# A nanobody against glutamate-ammonia-ligase adenylyltransferase

Target, from Pseudomonadota (possibly a single domain): MIAHPEWLTELESQPPQADEWQHYAAWLQEALCNVSDEAGLMRELRLFRRRIMVRIAWAQTLALVTEESILQQLSYLAETLIVAARDWLYDACCREWERRAMRRAKRNRC

Starting nanobody, numbered sequentially: QVQLQESGGGLVQPGGSLRLSCAASGDLSGYVGMGWYRQSPGKQRELVATITRRDTLYHVYSVKGRFTISRENAKNAWYLQMNSLKPEDTGVYYCHAPSKTFRISWGQGTQVTVSS

Here is the predicted structure of the unmutated complex.
């Protein structure tokens, strides 16, 4: 069952394009902008992957793009998700380290 | 939905420079980035450069180091500075803005011709 019926409306009004993978990072960055913890990060990464996978499957089923393009889109999606997770976790680690350094300012430096 | 208008195209000699401008009218709050595509004669359109709302930059490899994208939030505008232009940079340049819902708004295009 489709838990996101609005995705069908998106597919009909904005059919998948062969070059849309170039926007994956911008779309994912916006989806992650208000995420505050790892559980939220994992949920949004899985949701984004599913949303794009539905678009890829639609394009493949309707032969809107070549099979080579499908493989390329899958590769870019995987890379986009990995990079976003790395960057988010790195930034979260830096923020926590800065918070700890402020609490320890009277003892040592980071 | 936003309306996008390009300006700054024209004829330029190889090695020259042009600055393209895109002005947006309307609300950009539903958009995740802005950028530039080009379409050369006989080729598919290609992304040239994009900048996200969080100032992350993406450039296609063939223009890296020669083209620079920037934006001016106060004017709802973004720019493409094109240096060291080559004849293969000839084409129609479109500004664009991708939305959160996969809709992409496009300008009408501006012609850039690099010829001696």
């Amino acid at each position: 069952m489709i838990a996101h019926p609005e995705w069908l409306t998106e597919l009909e009004s904005q059919p998948p394009q062969a070059d849309e993978w170039q926007h994956y990072a911008a779309w994912l960055q916006e989806a992650l902008c208000n995420v505050s913890d790892e559980a939220g990060l994992m949920r949004e990464l899985r949701l984004f992957r599913r949303r794009i996978m539905v678009r890829i499957a639609w394009a493949q089923t309707l032969a809107l793009v070549t099979e080579e393009s499908i493989l390329q889109q899958l590769s870019y999606l995987a890379e986009t998700l990995i990079v976003a997770a790395r960057d988010w976790l790195y930034d979260a680690c830096c923020r926590e380290w800065e918070r700890r350094a402020m609490r320890r300012a009277k003892r040592n430096r980071c | 939905q936003v309306q996008l208008q390009e300006s700054g195209g024209g004829l330029v000699q190889p090695g020259g420079s042009l600055r393209l401008s895109c002005a947006a009218s309307g609300d950009l709050s539903g958009y995740v980035g802005m950028g530039w595509y080009r379409q050369s004669p006989g080729k598919q359109r290609e992304l040239v450069a994009t900048i996200t709302r969080r100032d992350t930059l993406y450039h296609v490899y063939s223009v890296k180091g020669r083209f620079t994208i920037s934006r001016e939030n106060a004017k709802n505008a973004w720019y493409l500075q094109m240096n060291s232009l080559k004849p293969e940079d000839t084409g129609v340049y479109y500004c664009h803005a991708p939305s959160k819902t996969f809709r992409i708004s496009w300008g009408q295009g501006t012609q850039v011709t690099v010829s001696s």

All structures and effects come from comparing computed models, not from measurements.

## Serine in place of Arg54, glutamine in place of Pro98

Would these swaps disrupt binding relative to the template, the best design so far?

Result: Yes, predicted binding suffers. In CDR2, Arg54 touches target Gln29 and Cys33 and forms a salt bridge with Glu30; in CDR3, Pro98 meets target His23. The variant cannot be placed reliably, so the cause is unclear.

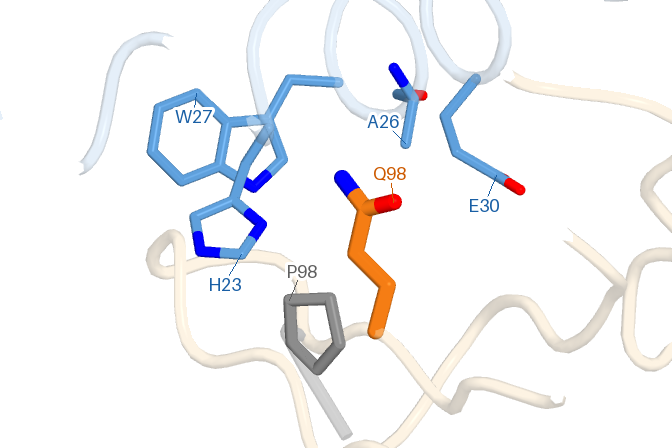
Glutamine in place of Pro98 near target His23, with old side chains gray, new ones orange and target residues blue. Throughout, dashed lines are the polar contacts of just the one model drawn; some don't hold up in repeat predictions, and the text doesn't count them.

## Arginine in place of Tyr58, asparagine in place of Thr101, lysine in place of Arg103

Do these swaps make the association less stable?

Result: No, predicted stability rises, and this becomes the template. Position 58 in CDR2 trades target Ala25 for Trp21. In CDR3, Asn101 remains peripheral and Lys103 keeps the contact with target Gln14. No single swap can be credited.

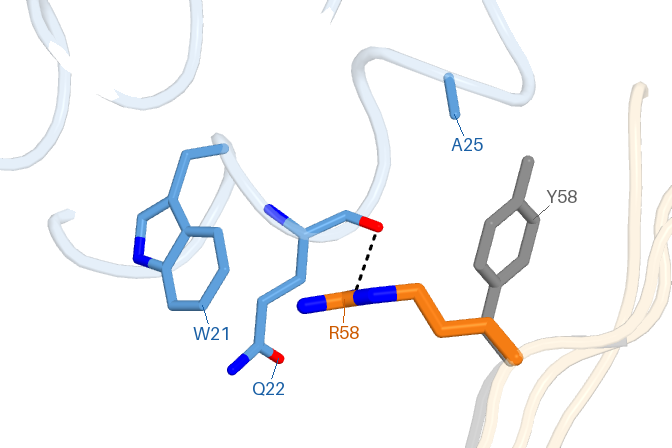
Arginine in place of Tyr58 near target Trp21 and Ala25.

## Serine in place of Pro98, tyrosine in place of Ile104

Does this variant show enhanced affinity over the template?

Result: No, predicted affinity is diminished. Both original CDR3 residues rest against target His23. Polar or bulkier replacements may fit there poorly, though their contacts are uncertain.

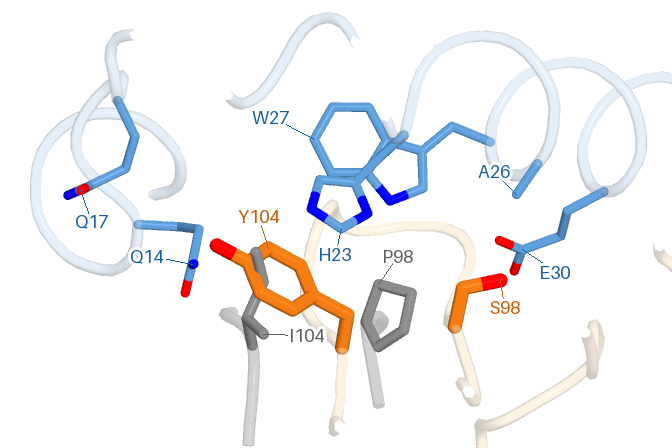
Serine in place of Pro98 and tyrosine in place of Ile104 around target His23.

## Glutamine in place of Arg53, valine in place of Phe102, phenylalanine in place of Ile104

What do these swaps do to affinity?

Result: They lower it sharply in the model, leaving no dependable pose. CDR3's Phe102 nestles among target Glu10, Trp27, Arg51, Ile52 and Arg55, a space valine probably underfills. Glutamine also lacks the charge that CDR2's Arg53 pairs with target Glu30.

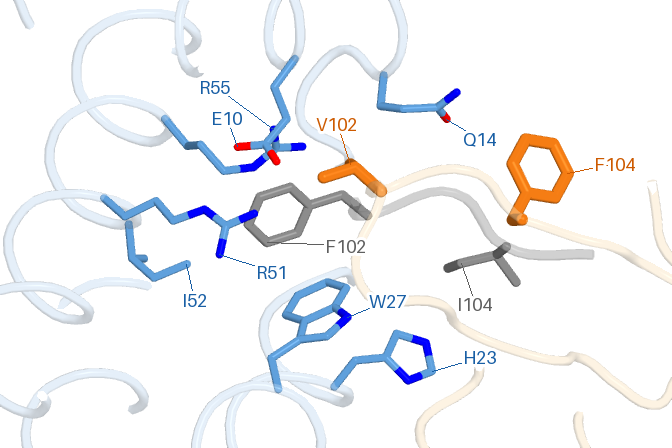
Valine in place of Phe102 and phenylalanine in place of Ile104, overlaid on the template's pose near target Trp27 and His23.

## Isoleucine in place of Arg53, lysine in place of Arg54, leucine in place of His96

Would these swaps help or hurt the interaction?

Result: Hurt, and badly, by prediction. Both arginines form salt bridges with target Glu30, and CDR3's His96 touches target His23. The new arrangement is unresolved, but isoleucine cannot pair with an acid.

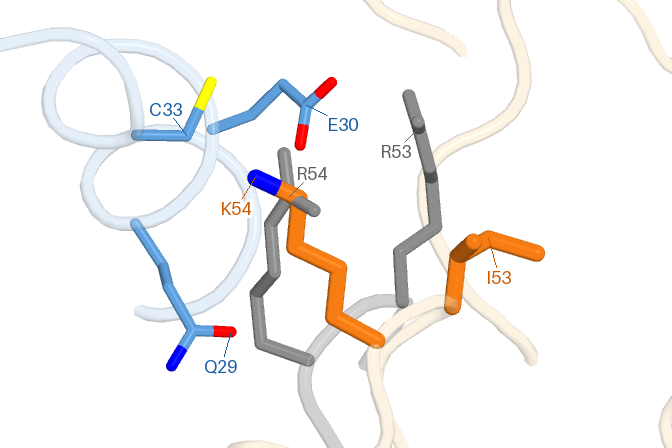
Isoleucine in place of Arg53 and lysine in place of Arg54, overlaid on the template's pose near target Glu30.

## Serine in place of Arg54, tyrosine in place of Phe102

Is this variant better, worse or tied?

Result: Far worse in predicted binding, with no convincing placement. Serine may not reach target Glu30, and tyrosine's hydroxyl may be hard to accommodate beside target Trp27 and Ile52.

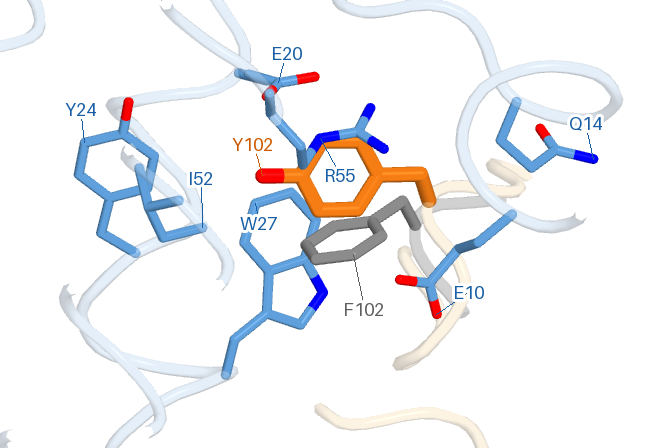
Tyrosine in place of Phe102, overlaid on the template's pose near target Trp27 and Ile52.

## Tyrosine in place of Arg54, threonine in place of Asn101

Would these swaps disrupt binding?

Result: Yes, modelled binding weakens and the pose becomes uncertain. Asn101 only grazes the target, so the likelier cause is a rigid ring replacing the flexible arginine beside target Gln29 and Glu30.

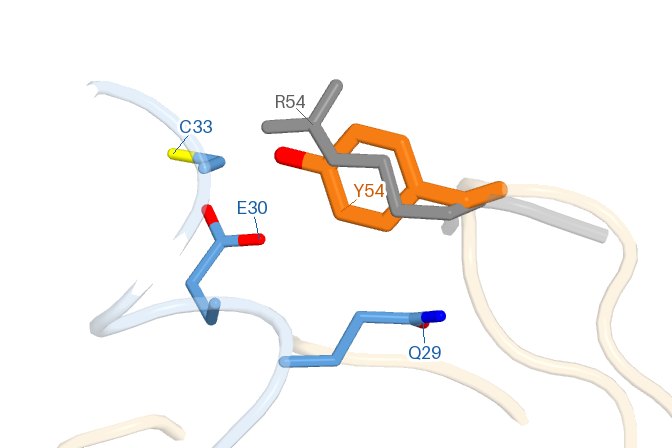
Tyrosine in place of Arg54, overlaid on the template's pose near target Gln29 and Glu30.

## Lysine in place of Arg54, leucine in place of Phe102

Do these swaps make the association less stable?

Result: Yes, much less stable by prediction, with no trustworthy pose. Lysine preserves charge and leucine preserves hydrophobicity, so shape may matter, perhaps especially the flat ring against target Trp27.

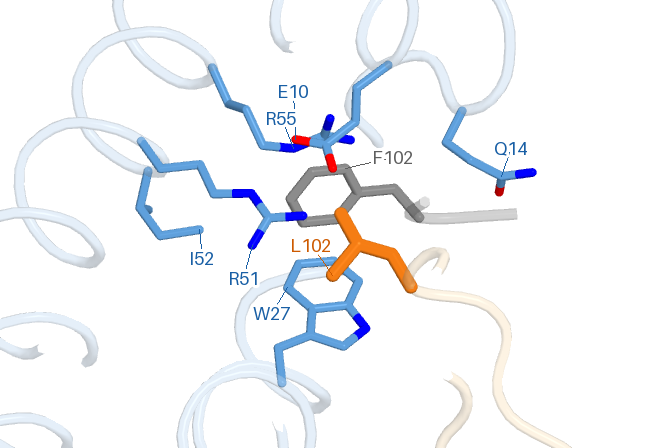
Leucine in place of Phe102 near target Trp27, Arg51 and Ile52.

## Asparagine in place of Thr56, tyrosine in place of Arg58, isoleucine in place of Lys100

Does this variant show enhanced affinity?

Result: No, computed affinity is greatly diminished. In the template, CDR2's Thr56 hydrogen-bonds to target Gln29, Arg58 meets target Trp21, and CDR3's Lys100 lies against target Glu30. New contacts are unknown, but isoleucine would remove a positive charge beside that acid.

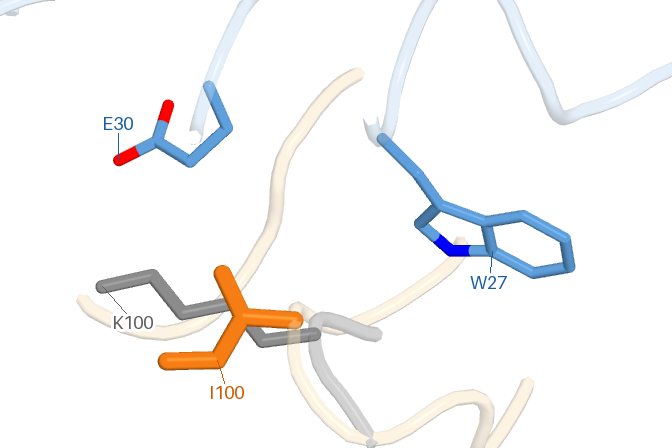
Isoleucine in place of Lys100 near target Trp27 and Glu30.

## Methionine in place of Val32, glutamine in place of Thr52

What do these swaps do to affinity?

Result: They lower predicted affinity steeply, and no clear pose emerges. CDR1's Val32 sits against target Ala26, Trp27 and Glu30, while CDR2's Thr52 touches Ala26 and hydrogen-bonds to Gln29 on the same helix. Longer side chains may crowd this close fit.

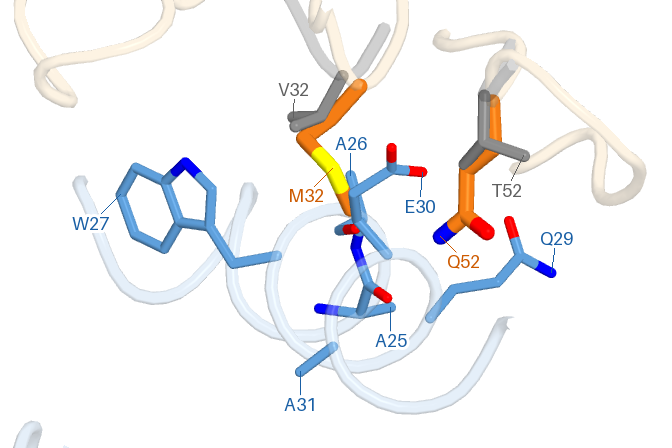
Methionine in place of Val32 and glutamine in place of Thr52, overlaid on the template's pose near target Ala26.

## Lysine in place of Val32, tryptophan in place of Arg54

Would these swaps help or hurt?

Result: Hurt, heavily, in the model. The pose is undetermined, but lysine may be too long for valine's spot by target Ala26 and Trp27, and tryptophan cannot keep the salt bridge to target Glu30.

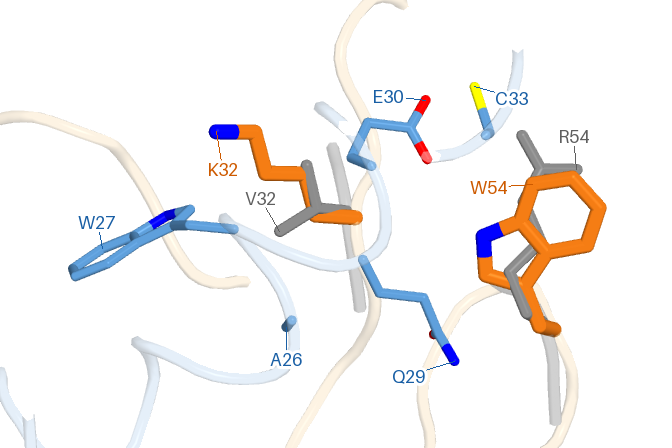
Lysine in place of Val32 and tryptophan in place of Arg54, overlaid on the template's pose near target Trp27 and Glu30.

## Glutamine in place of Arg54, leucine in place of Pro98

Is this variant better, worse or tied?

Result: Better in predicted binding, making it the template. Gln54 still touches target Gln29 and hydrogen-bonds to Glu30, so charge is dispensable at position 54 here. Leu98 keeps the contact with target His23, which framework Tyr37 now also rests against, while binder Val32 loses target Ala26 and Trp27. Either swap could supply the gain.

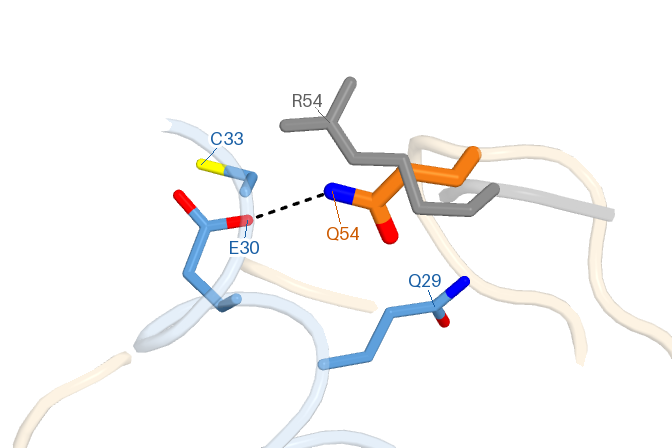
Glutamine in place of Arg54 near target Gln29 and Glu30.

## Tyrosine in place of Arg53, serine in place of Asn101, tryptophan in place of Phe102

Would these swaps disrupt binding?

Result: Yes, severely, by prediction, leaving the pose in doubt. Arg53's salt bridge to target Glu30 goes, as does Asn101, which touches target Glu10. Tryptophan may also be too large for phenylalanine's niche.

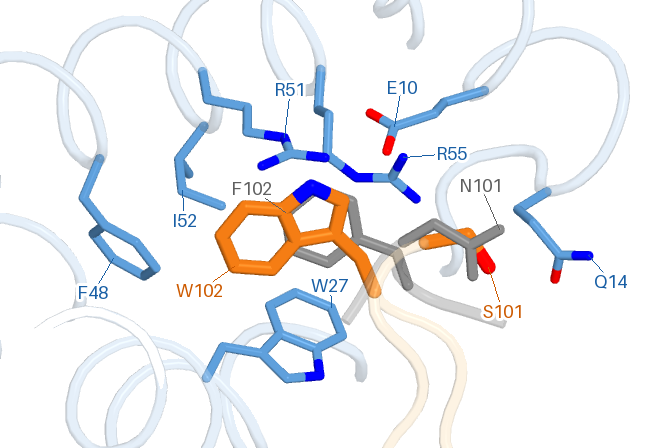
Tryptophan in place of Phe102 and serine in place of Asn101 near target Glu10 and Trp27.

## Tyrosine in place of Arg58, tyrosine in place of Ser99

Do these swaps make the association less stable?

Result: No, predicted stability improves, and both are carried forward. Arg58 now only brushes target Gln22, whereas the restored tyrosine covers Ala25 and Ala26, small nonpolar residues that plausibly suit a ring. CDR3's Tyr99 keeps the backbone hydrogen bond to target Trp27, and binder Val32 regains its lost contacts. Neither swap is isolated.

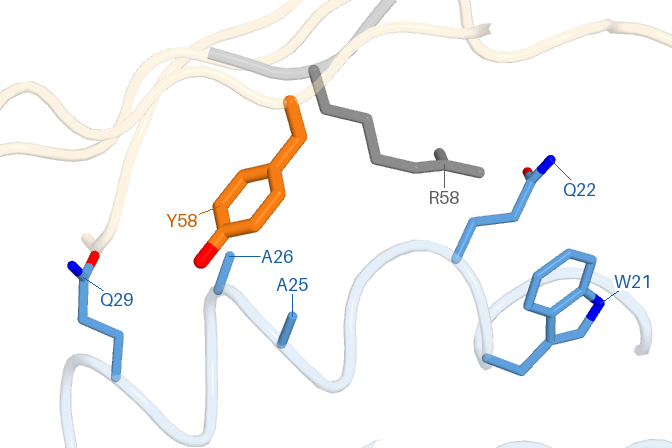
Tyrosine in place of Arg58 near target Ala25 and Ala26.

## Glutamate in place of Thr56, aspartate in place of Phe102

Does this variant show enhanced affinity?

Result: No, predicted affinity falls drastically, without a credible pose. Aspartate would put a charge where the ring meets target Trp27 and Ile52, and glutamate may lose Thr56's hydrogen bond to target Gln29.

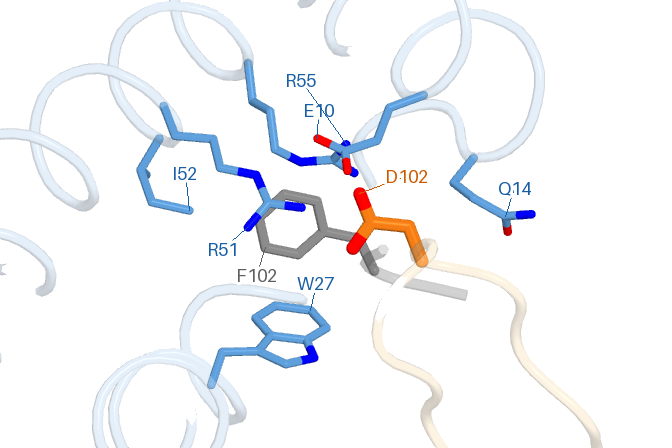
Aspartate in place of Phe102, overlaid on the template's pose near target Trp27 and Ile52.

## Aspartate in place of Asn101, valine in place of Ile104

What do these swaps do to affinity?

Result: Nothing meaningful; predicted affinity holds steady and the template stays. Position 101 skims target Glu10, Gln14 and Arg51 either way, and position 104 shifts a faint contact from target His23 to Trp27. Such marginal positions probably tolerate modest changes.

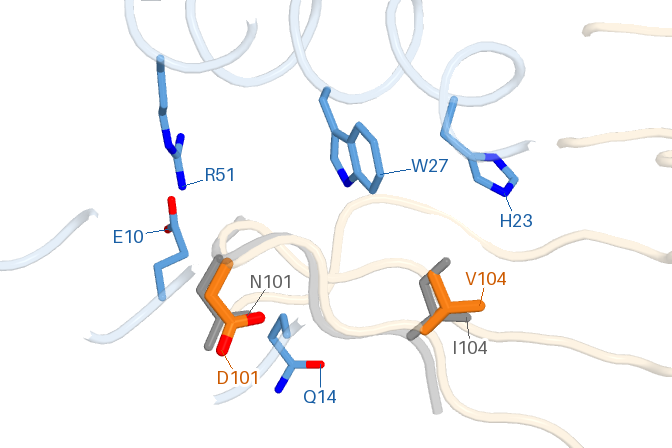
Aspartate in place of Asn101 and valine in place of Ile104 near target Gln14.

## What this target wants

The best design overall: QVQLQESGGGLVQPGGSLRLSCAASGDLSGYVGMGWYRQSPGKQRELVATITRQDTLYHVYSVKGRFTISRENAKNAWYLQMNSLKPEDTGVYYCHALYKNFKISWGQGTQVTVSS

It differs from the start at Gln54, Leu98, Tyr99, Asn101 and Lys103. Its predicted binding is far better, and its modelled interface is moderately confident.

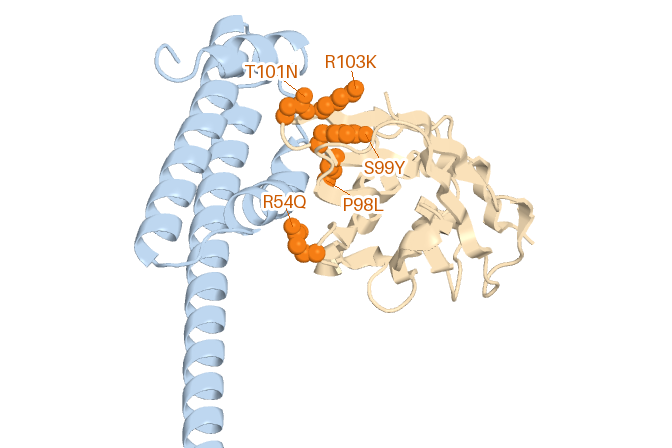
The final complex, with the target pale blue, the binder pale orange and changed side chains as orange spheres.

The predictions favor phenylalanine at binder position 102, among target Trp27, Ile52 and their neighbors. Around target Glu30, they favor positive Arg53 and Lys100 with a hydrogen-bonding Gln54. Along the same helix, they favor compact Val32, Thr52 and Thr56, the threonines bonding to target Gln29, and Tyr58 over the target's alanines. Target His23 takes nonpolar Leu98 alongside His96 and Tyr37, while framework Arg45 pairs with target Asp19.

They argue against replacing binder Phe102, removing the charge at 53 or 100, lengthening 32, 52 or 56, or putting polar residues at 98 or aromatics at 54 or 104. Every variant combines swaps, so these preferences remain inferences.